# Editing a minibinder against an Ideonella DUF2141 protein

The target, a DUF2141 domain-containing protein from an unclassified Ideonella: MPPRFSLPLLPATLLAAALAGPACAATLTIEVQQVATAQGNLMVAIYDQADQWLKTPLRGLRQAAVAGTMTLQVPDMPEGDYAVSLFLDRNGNGKLDTNPLGMPTEPYAFSNDAAGAYGPPRYEQARFSVQGDTRAVIHLP

The starting 79-residue minibinder: DNEDKELSEKEYEILLAILKDMIDTMEKNGLMGPKMLKMLKEIYELVKRRASGREVRKNLRKFMKILKKNKKIYERMNQ

This is the structural model for those sequences.
């Protein structure tokens, strides 16, 4: 007689995870609000090292833009500290567009809605912890 | 390299037009930080009141130095 989704399986799975030692994995949900257009792609970069902030991301994500609120799910994230940068690539070229002076002309945002006084924030301003399934809410300007 | 060279009235008007366009761009996109926007608005006011060429150039170089530093960061973020 095959059991329905058995309760013993869930306790065994949870116990095994608790006894397995380091590196519990979590789902990071990135919720992006105030997306002004459905045109183009939302480009997301996830960083896990302070000395690599805005240089080399751990992971890059791209999702077709949806006006209003967008959600991106990032499974299998080790527990630890991360920071996120994102921009709306309205023309779909995969790049942050700038004018001839090098001023960005596309919306940009960072985790914790962090902002620097004279430009991008420091890693510590954008840093957040993933300890189990975590939701990060970011607003586009 | 003559920082004390006077700006002509035509040069003041051209600078005001350029600075206003830059301010509008920063306000629309919100990407450069509030002190960067404040600095640009202060330069606009210097030019509007016909501050000396030396004072205008000094502040523009300070702004452009920060912009150049940020440009490298923005270019890396595309990688």

The site consisted mostly of target loops. Binder helix 1 lay against the target's Leu101, Met103 and Thr105, and the following loop reached Pro104, Tyr108 and Gly119. Helix 2 began beside target Ala117 and Tyr118, while helix 3 ran past Tyr118 and Pro120 toward Leu54, Lys55, Lys95 and Leu96. All structures and outcomes here came from prediction, with nothing measured in an assay.

## Design 1

From what the model said, changing methionine 26 to asparagine likely had no effect on binding. The methionine in helix 1 had rested against target Met103, whereas the shorter, polar asparagine found no lasting partner. That contact seemed dispensable, and the starting design remained the running best.

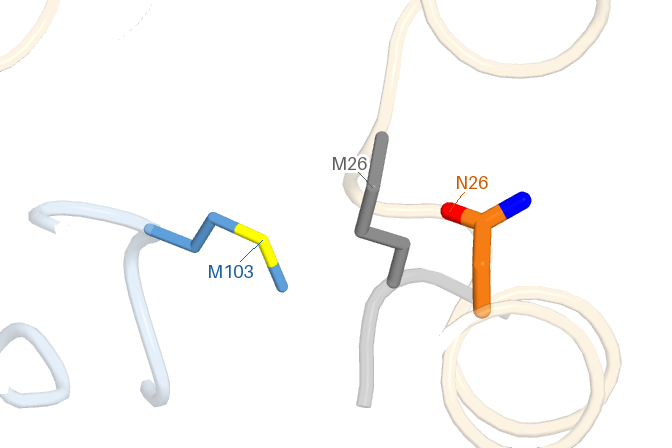
Methionine 26 to asparagine beside target Met103, with the old side chain gray, the new one orange and target residues blue. In every panel, a dashed line is a polar contact in that particular model; some don't hold up in repeat predictions, and the text doesn't count them.

## Design 2

The computed verdict on tyrosine 74 to alanine was reduced binding. In helix 3, the ring had lain against target Pro104 and Pro120, a favorable pairing that a methyl group cannot reproduce. The model could not place this variant reliably, so its contacts were uncertain.

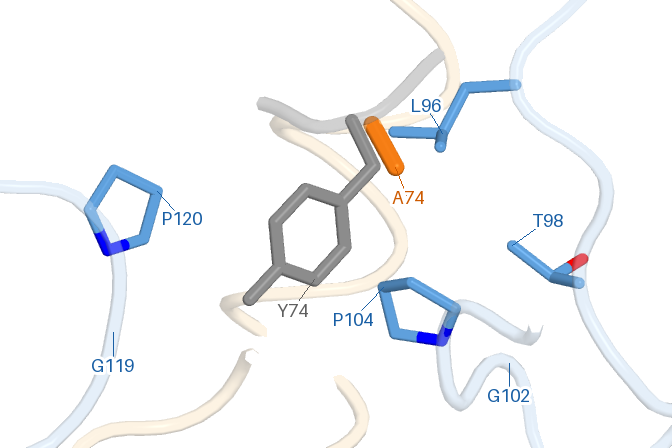
Tyrosine 74 to alanine, with target Leu96, Pro104 and Pro120.

## Design 3

With methionine 22 to threonine, asparagine 29 to valine and leucine 31 to lysine introduced together, the prediction was no change in binding. Thr22 only grazed target Leu101 and Met103, Val29 added Glu106 to its Thr105 contact, and Lys31 traded Pro104 and Tyr108 for Ala109. Gains and losses may have cancelled; the edits were not kept.

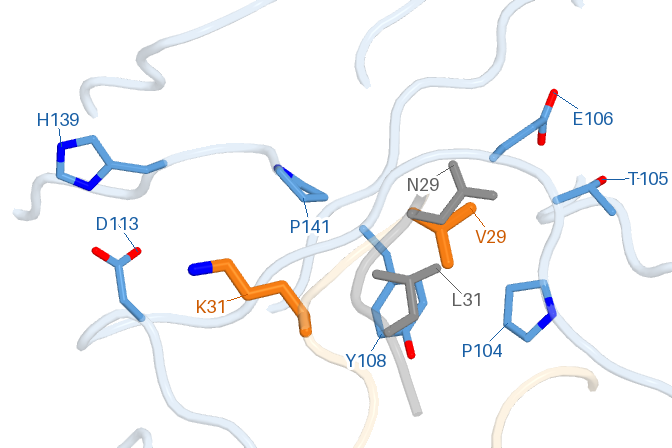
Leucine 31 to lysine and asparagine 29 to valine near target Thr105, Glu106 and Tyr108, with the old binder laid onto the new pose.

## Design 4

Computationally, the binder carrying lysine 71 to proline bound far less favorably than the running best. The lysine had no stable target contact to lose, and the variant could not be positioned with confidence. Proline lacks a backbone amide hydrogen and probably disrupted helix 3.

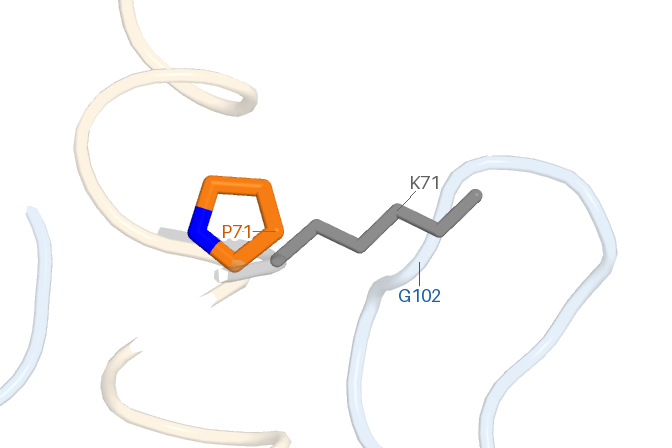
Lysine 71 to proline near target Gly102.

## Design 5

For the leucine 31 to arginine variant, we expected binding far stronger than the running best's. Leucine in this loop had touched target Pro104 and Tyr108. Arginine kept Tyr108, reached Ala109 and Pro141, and hydrogen-bonded to the His139 backbone, while binder Tyr74 gained a hydrogen bond to target Tyr108. A long chain with a donor at its tip seemed to suit this surface, and the design became the running best.

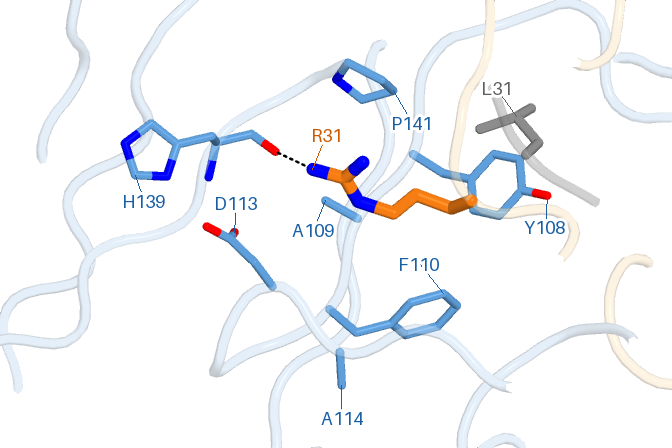
Leucine 31 to arginine, with target Tyr108, Ala109, His139 and Pro141.

## Design 6

In the tyrosine 74 to leucine variant, the modelled bond with the target was weaker than in the running best. Tyrosine had contacted target Leu96, Pro104, Tyr108 and Pro120, also hydrogen-bonding to Tyr108. Leucine retained only Pro104, suggesting that hydrophobicity could not replace the ring's breadth and hydroxyl.

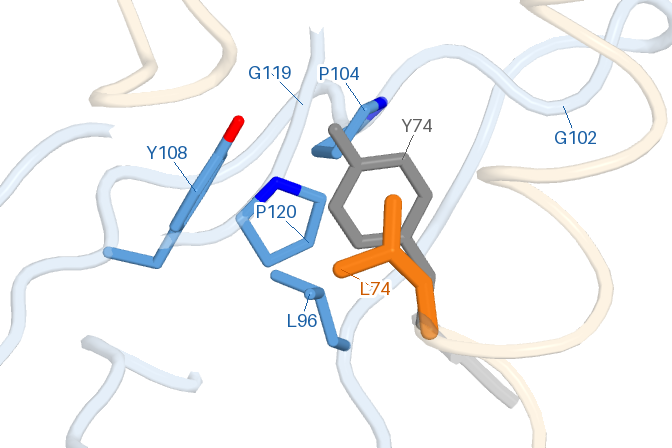
Tyrosine 74 to leucine among target Leu96, Pro104, Tyr108 and Pro120.

## Design 7

According to the model, arginine 76 to glutamine likely left binding unchanged. Both side chains lay against target Lys55 from helix 3, so the positive charge appeared unnecessary. Arginine stayed.

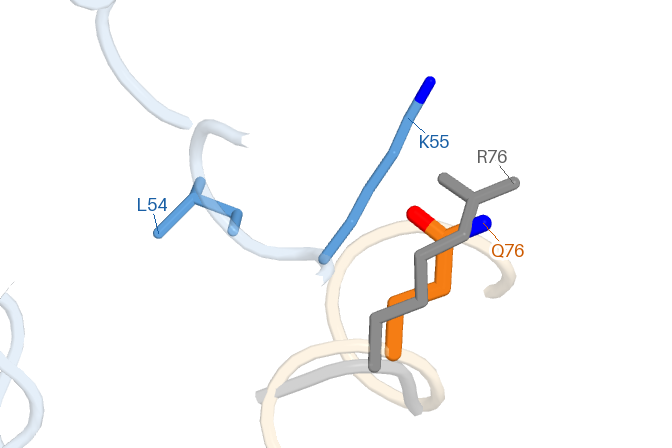
Arginine 76 to glutamine beside target Leu54 and Lys55.

## Design 8

The predicted verdict on threonine 25 to valine, asparagine 70 to arginine and asparagine 78 to serine was reduced binding. Val25 still met target Met103. Arg70 kept the hydrogen bond to the Tyr118 backbone but lost Pro120, and Ser78 kept the bond to the Leu96 backbone but no longer packed against that residue. No single edit could be blamed.

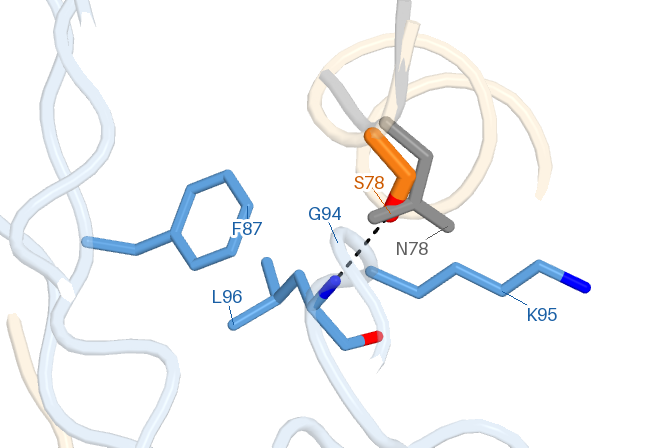
Asparagine 78 to serine near target Lys95 and Leu96.

## Design 9

When methionine 36 to leucine was introduced, the forecast for binding was improvement. Both residues, early in helix 2, lay against target Tyr118 and made a backbone hydrogen bond with Ala117. Binder Met77 regained a contact with target Leu54, but that had also happened without benefit in design 7. The contacts thus explained little; perhaps the less flexible leucine steadied the helix. This became the running best.

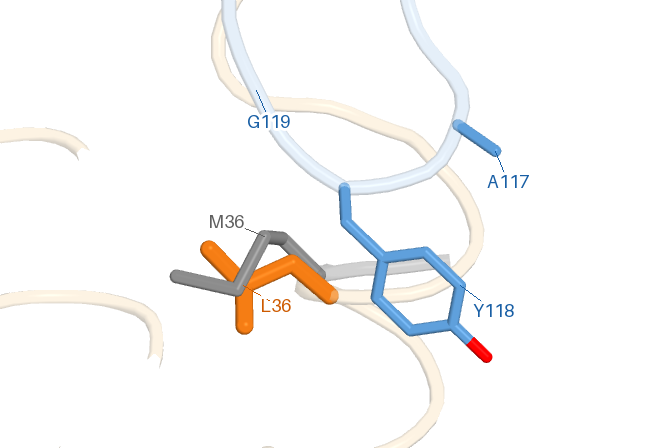
Methionine 36 to leucine beside target Ala117 and Tyr118.

## Design 10

In the computation, the binder carrying isoleucine 66 to leucine bound less favorably than the running best. Either isomer touched target Tyr118 from helix 3, so the contacts did not account for the loss. Isoleucine's shape may have fitted the ring better.

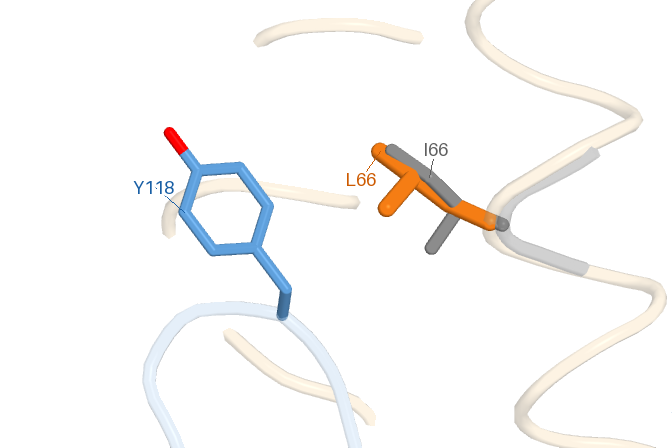
Isoleucine 66 to leucine against target Tyr118.

## Design 11

For leucine 36 to valine, we expected binding much weaker than the running best's. Valine still touched target Tyr118, but the backbone hydrogen bond with Ala117 disappeared. Unlike methionine and leucine, valine is short and branches next to the backbone, which may have displaced the start of helix 2.

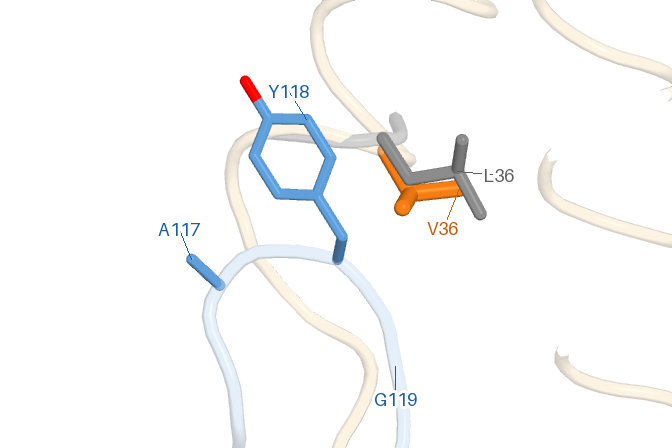
Leucine 36 to valine, with target Ala117 and Tyr118.

## Design 12

With arginine 31 to methionine, the predicted association was weaker than in the running best. Methionine merely brushed target Tyr108, giving up Pro141, the hydrogen bond to the His139 backbone, and the bond from its own backbone to Tyr108. Length without a polar tip was apparently insufficient.

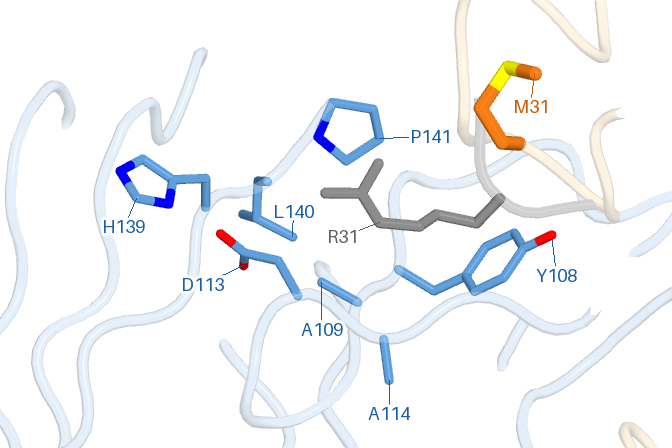
Arginine 31 to methionine near target Tyr108, His139 and Pro141.

## Design 13

The model indicated that asparagine 70 to methionine likely diminished binding. From helix 3, asparagine had hydrogen-bonded to the target's Tyr118 backbone and touched Pro120. Methionine lay against Tyr118 and Gly119 without that bond, and helix 1 contacts shifted from Met103 toward Leu101. A compact polar group seemed better suited here.

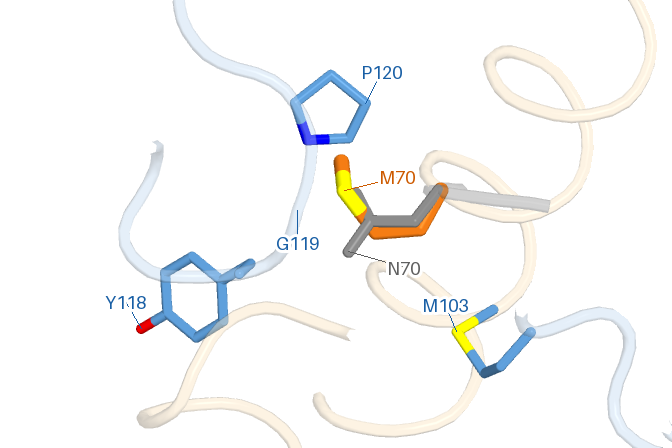
Asparagine 70 to methionine beside target Tyr118, Gly119 and Pro120.

## Design 14

The computed verdict on asparagine 29 to glutamine, glutamate 42 to aspartate and asparagine 78 to serine was improved binding. Gln29 kept the hydrogen bond to the target's Pro104 backbone and exchanged one with Tyr108 for one with the Glu106 backbone, while still resting on Tyr108. Position 42 stayed clear of the target, and Ser78 behaved as in design 8. Glutamine's extra reach was a plausible cause, though it was not tested alone. All three edits entered the running best.

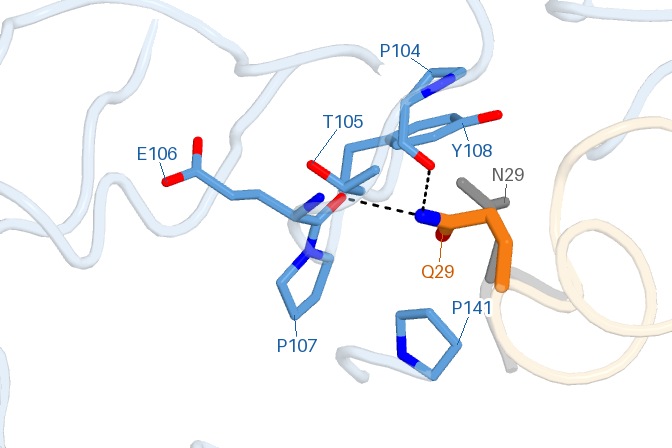
Asparagine 29 to glutamine, with target Pro104, Glu106 and Tyr108.

## Design 15

With glutamine 29 to glycine, proline 34 to phenylalanine and serine 78 to glutamine introduced, the prediction for binding was severe impairment. Gly29 lost the hydrogen bonds to the target's Pro104 and Glu106 backbones, and Gln78 lost the one to Leu96. Phe34 added contacts along target Ala115 to Ala117, while binder Arg31 left Tyr108. The new contacts apparently could not compensate, but the edits' separate effects were unresolved.

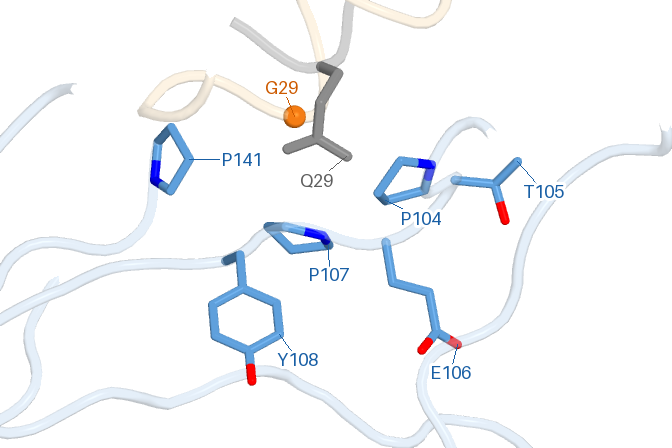
Glutamine 29 to glycine near target Pro104, Glu106 and Tyr108.

## Design 16

Computationally, the binder carrying leucine 67 to methionine, tyrosine 74 to asparagine and arginine 76 to lysine bound far less favorably than the running best. Met67 kept target Met103, and Lys76 kept Lys55 but lost a hydrogen bond to the Leu54 backbone. Asn74 held Leu96 and Pro104 but gave up Tyr108 and Pro120. Designs 2 and 6 made the missing ring the leading suspect, although the other edits may have contributed.

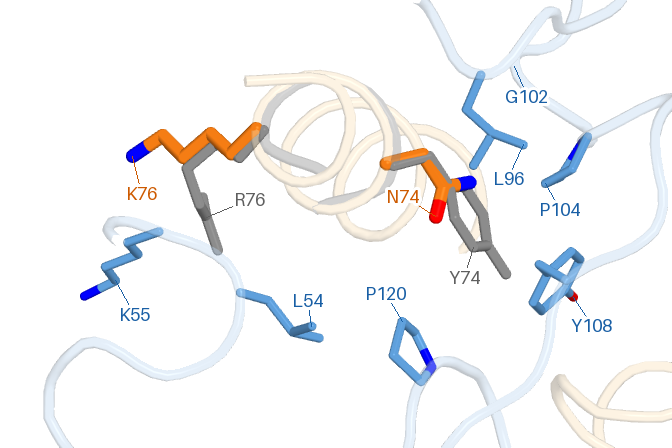
Tyrosine 74 to asparagine and arginine 76 to lysine, with target Leu54, Lys55, Pro104, Tyr108 and Pro120.

## Design 17

For the serine 78 to aspartate variant, we expected binding on par with the running best's. At the end of helix 3, aspartate preserved the contact with target Lys95 and the hydrogen bond to the Leu96 backbone, and added Phe87. A negative charge beside the lysine brought no evident benefit, so serine stayed.

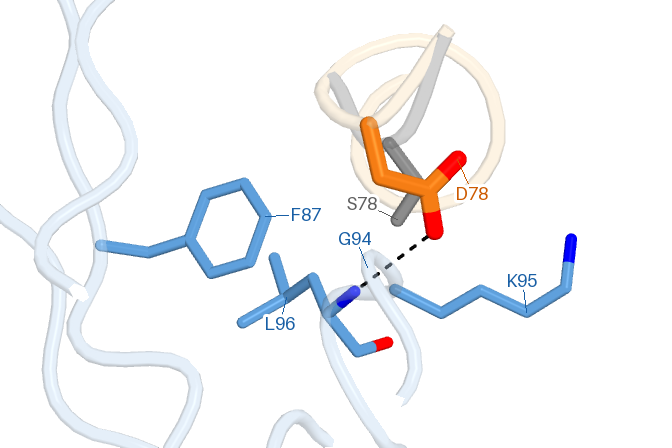
Serine 78 to aspartate near target Phe87, Lys95 and Leu96.

## Design 18

In the methionine 32 to valine variant, the modelled interaction was much weaker than in the running best. Methionine had extended from the loop onto target Met103 and Pro104, its backbone hydrogen-bonding with Gly119. Valine lost these and scarcely reached Tyr108. Binder Arg31 gained a salt bridge to target Asp113 but lost its backbone bond to Tyr108, suggesting that the shorter side chain had unseated the loop.

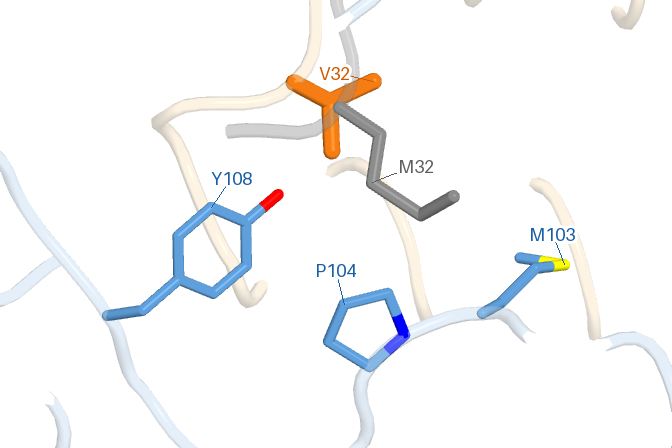
Methionine 32 to valine, with target Met103, Pro104 and Tyr108.

## Design 19

From what the model said, combining arginine 31 to tyrosine, arginine 76 to lysine and methionine 77 to valine likely diminished binding greatly. Tyr31 kept target Tyr108 and Pro141 but lost the hydrogen bond to the His139 backbone, and Lys76 again lost the one to Leu54. Val77 touched Leu54 in place of methionine's Leu96, Tyr108 and Phe110. Both polar and hydrophobic contacts suffered, and the blame could not be divided.

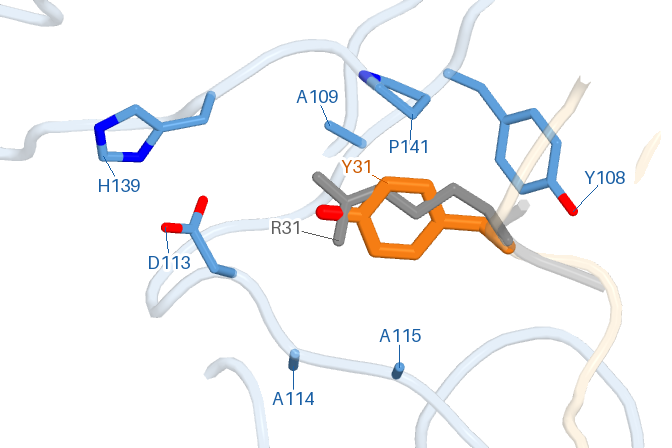
Arginine 31 to tyrosine near target Tyr108, His139 and Pro141.

## What this target wants from a binder

The best design overall was design 14: DNEDKELSEKEYEILLAILKDMIDTMEKQGRMGPKLLKMLKDIYELVKRRASGREVRKNLRKFMKILKKNKKIYERMSQ

It carried Gln29, Arg31, Leu36, Asp42 and Ser78, had a confidently modelled interface, and was predicted to bind far better than the start.

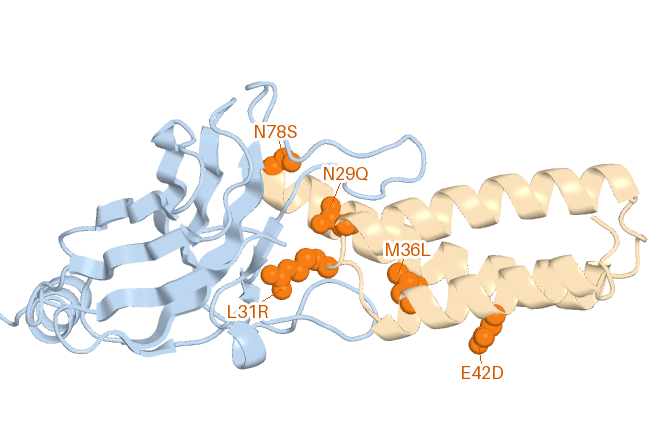
The final complex, with the target pale blue, the binder pale orange and side chains that differ from the start as orange spheres.

The predictions favored hydrophobic packing combined with hydrogen bonds to the target's backbone. In the binder's loop, they preferred arginine at 31, reaching target His139, and methionine at 32, covering Met103 and Pro104. On helix 3, they favored tyrosine at 74, spanning target Leu96, Pro104, Tyr108 and Pro120. Around target Tyr118, the binder did best with Leu36, Ile66 and a hydrogen-bonding Asn70. Binder Gln29 and the long, hydrophobic Met77 also looked useful, though that evidence came only from combined edits.

Binder positions 26, 76 and 78 tolerated the single polar substitutions tried. The predictions argued against valine at 32 or 36, smaller residues at 74, methionine at 31 or 70, leucine at 66, and proline in the middle of helix 3.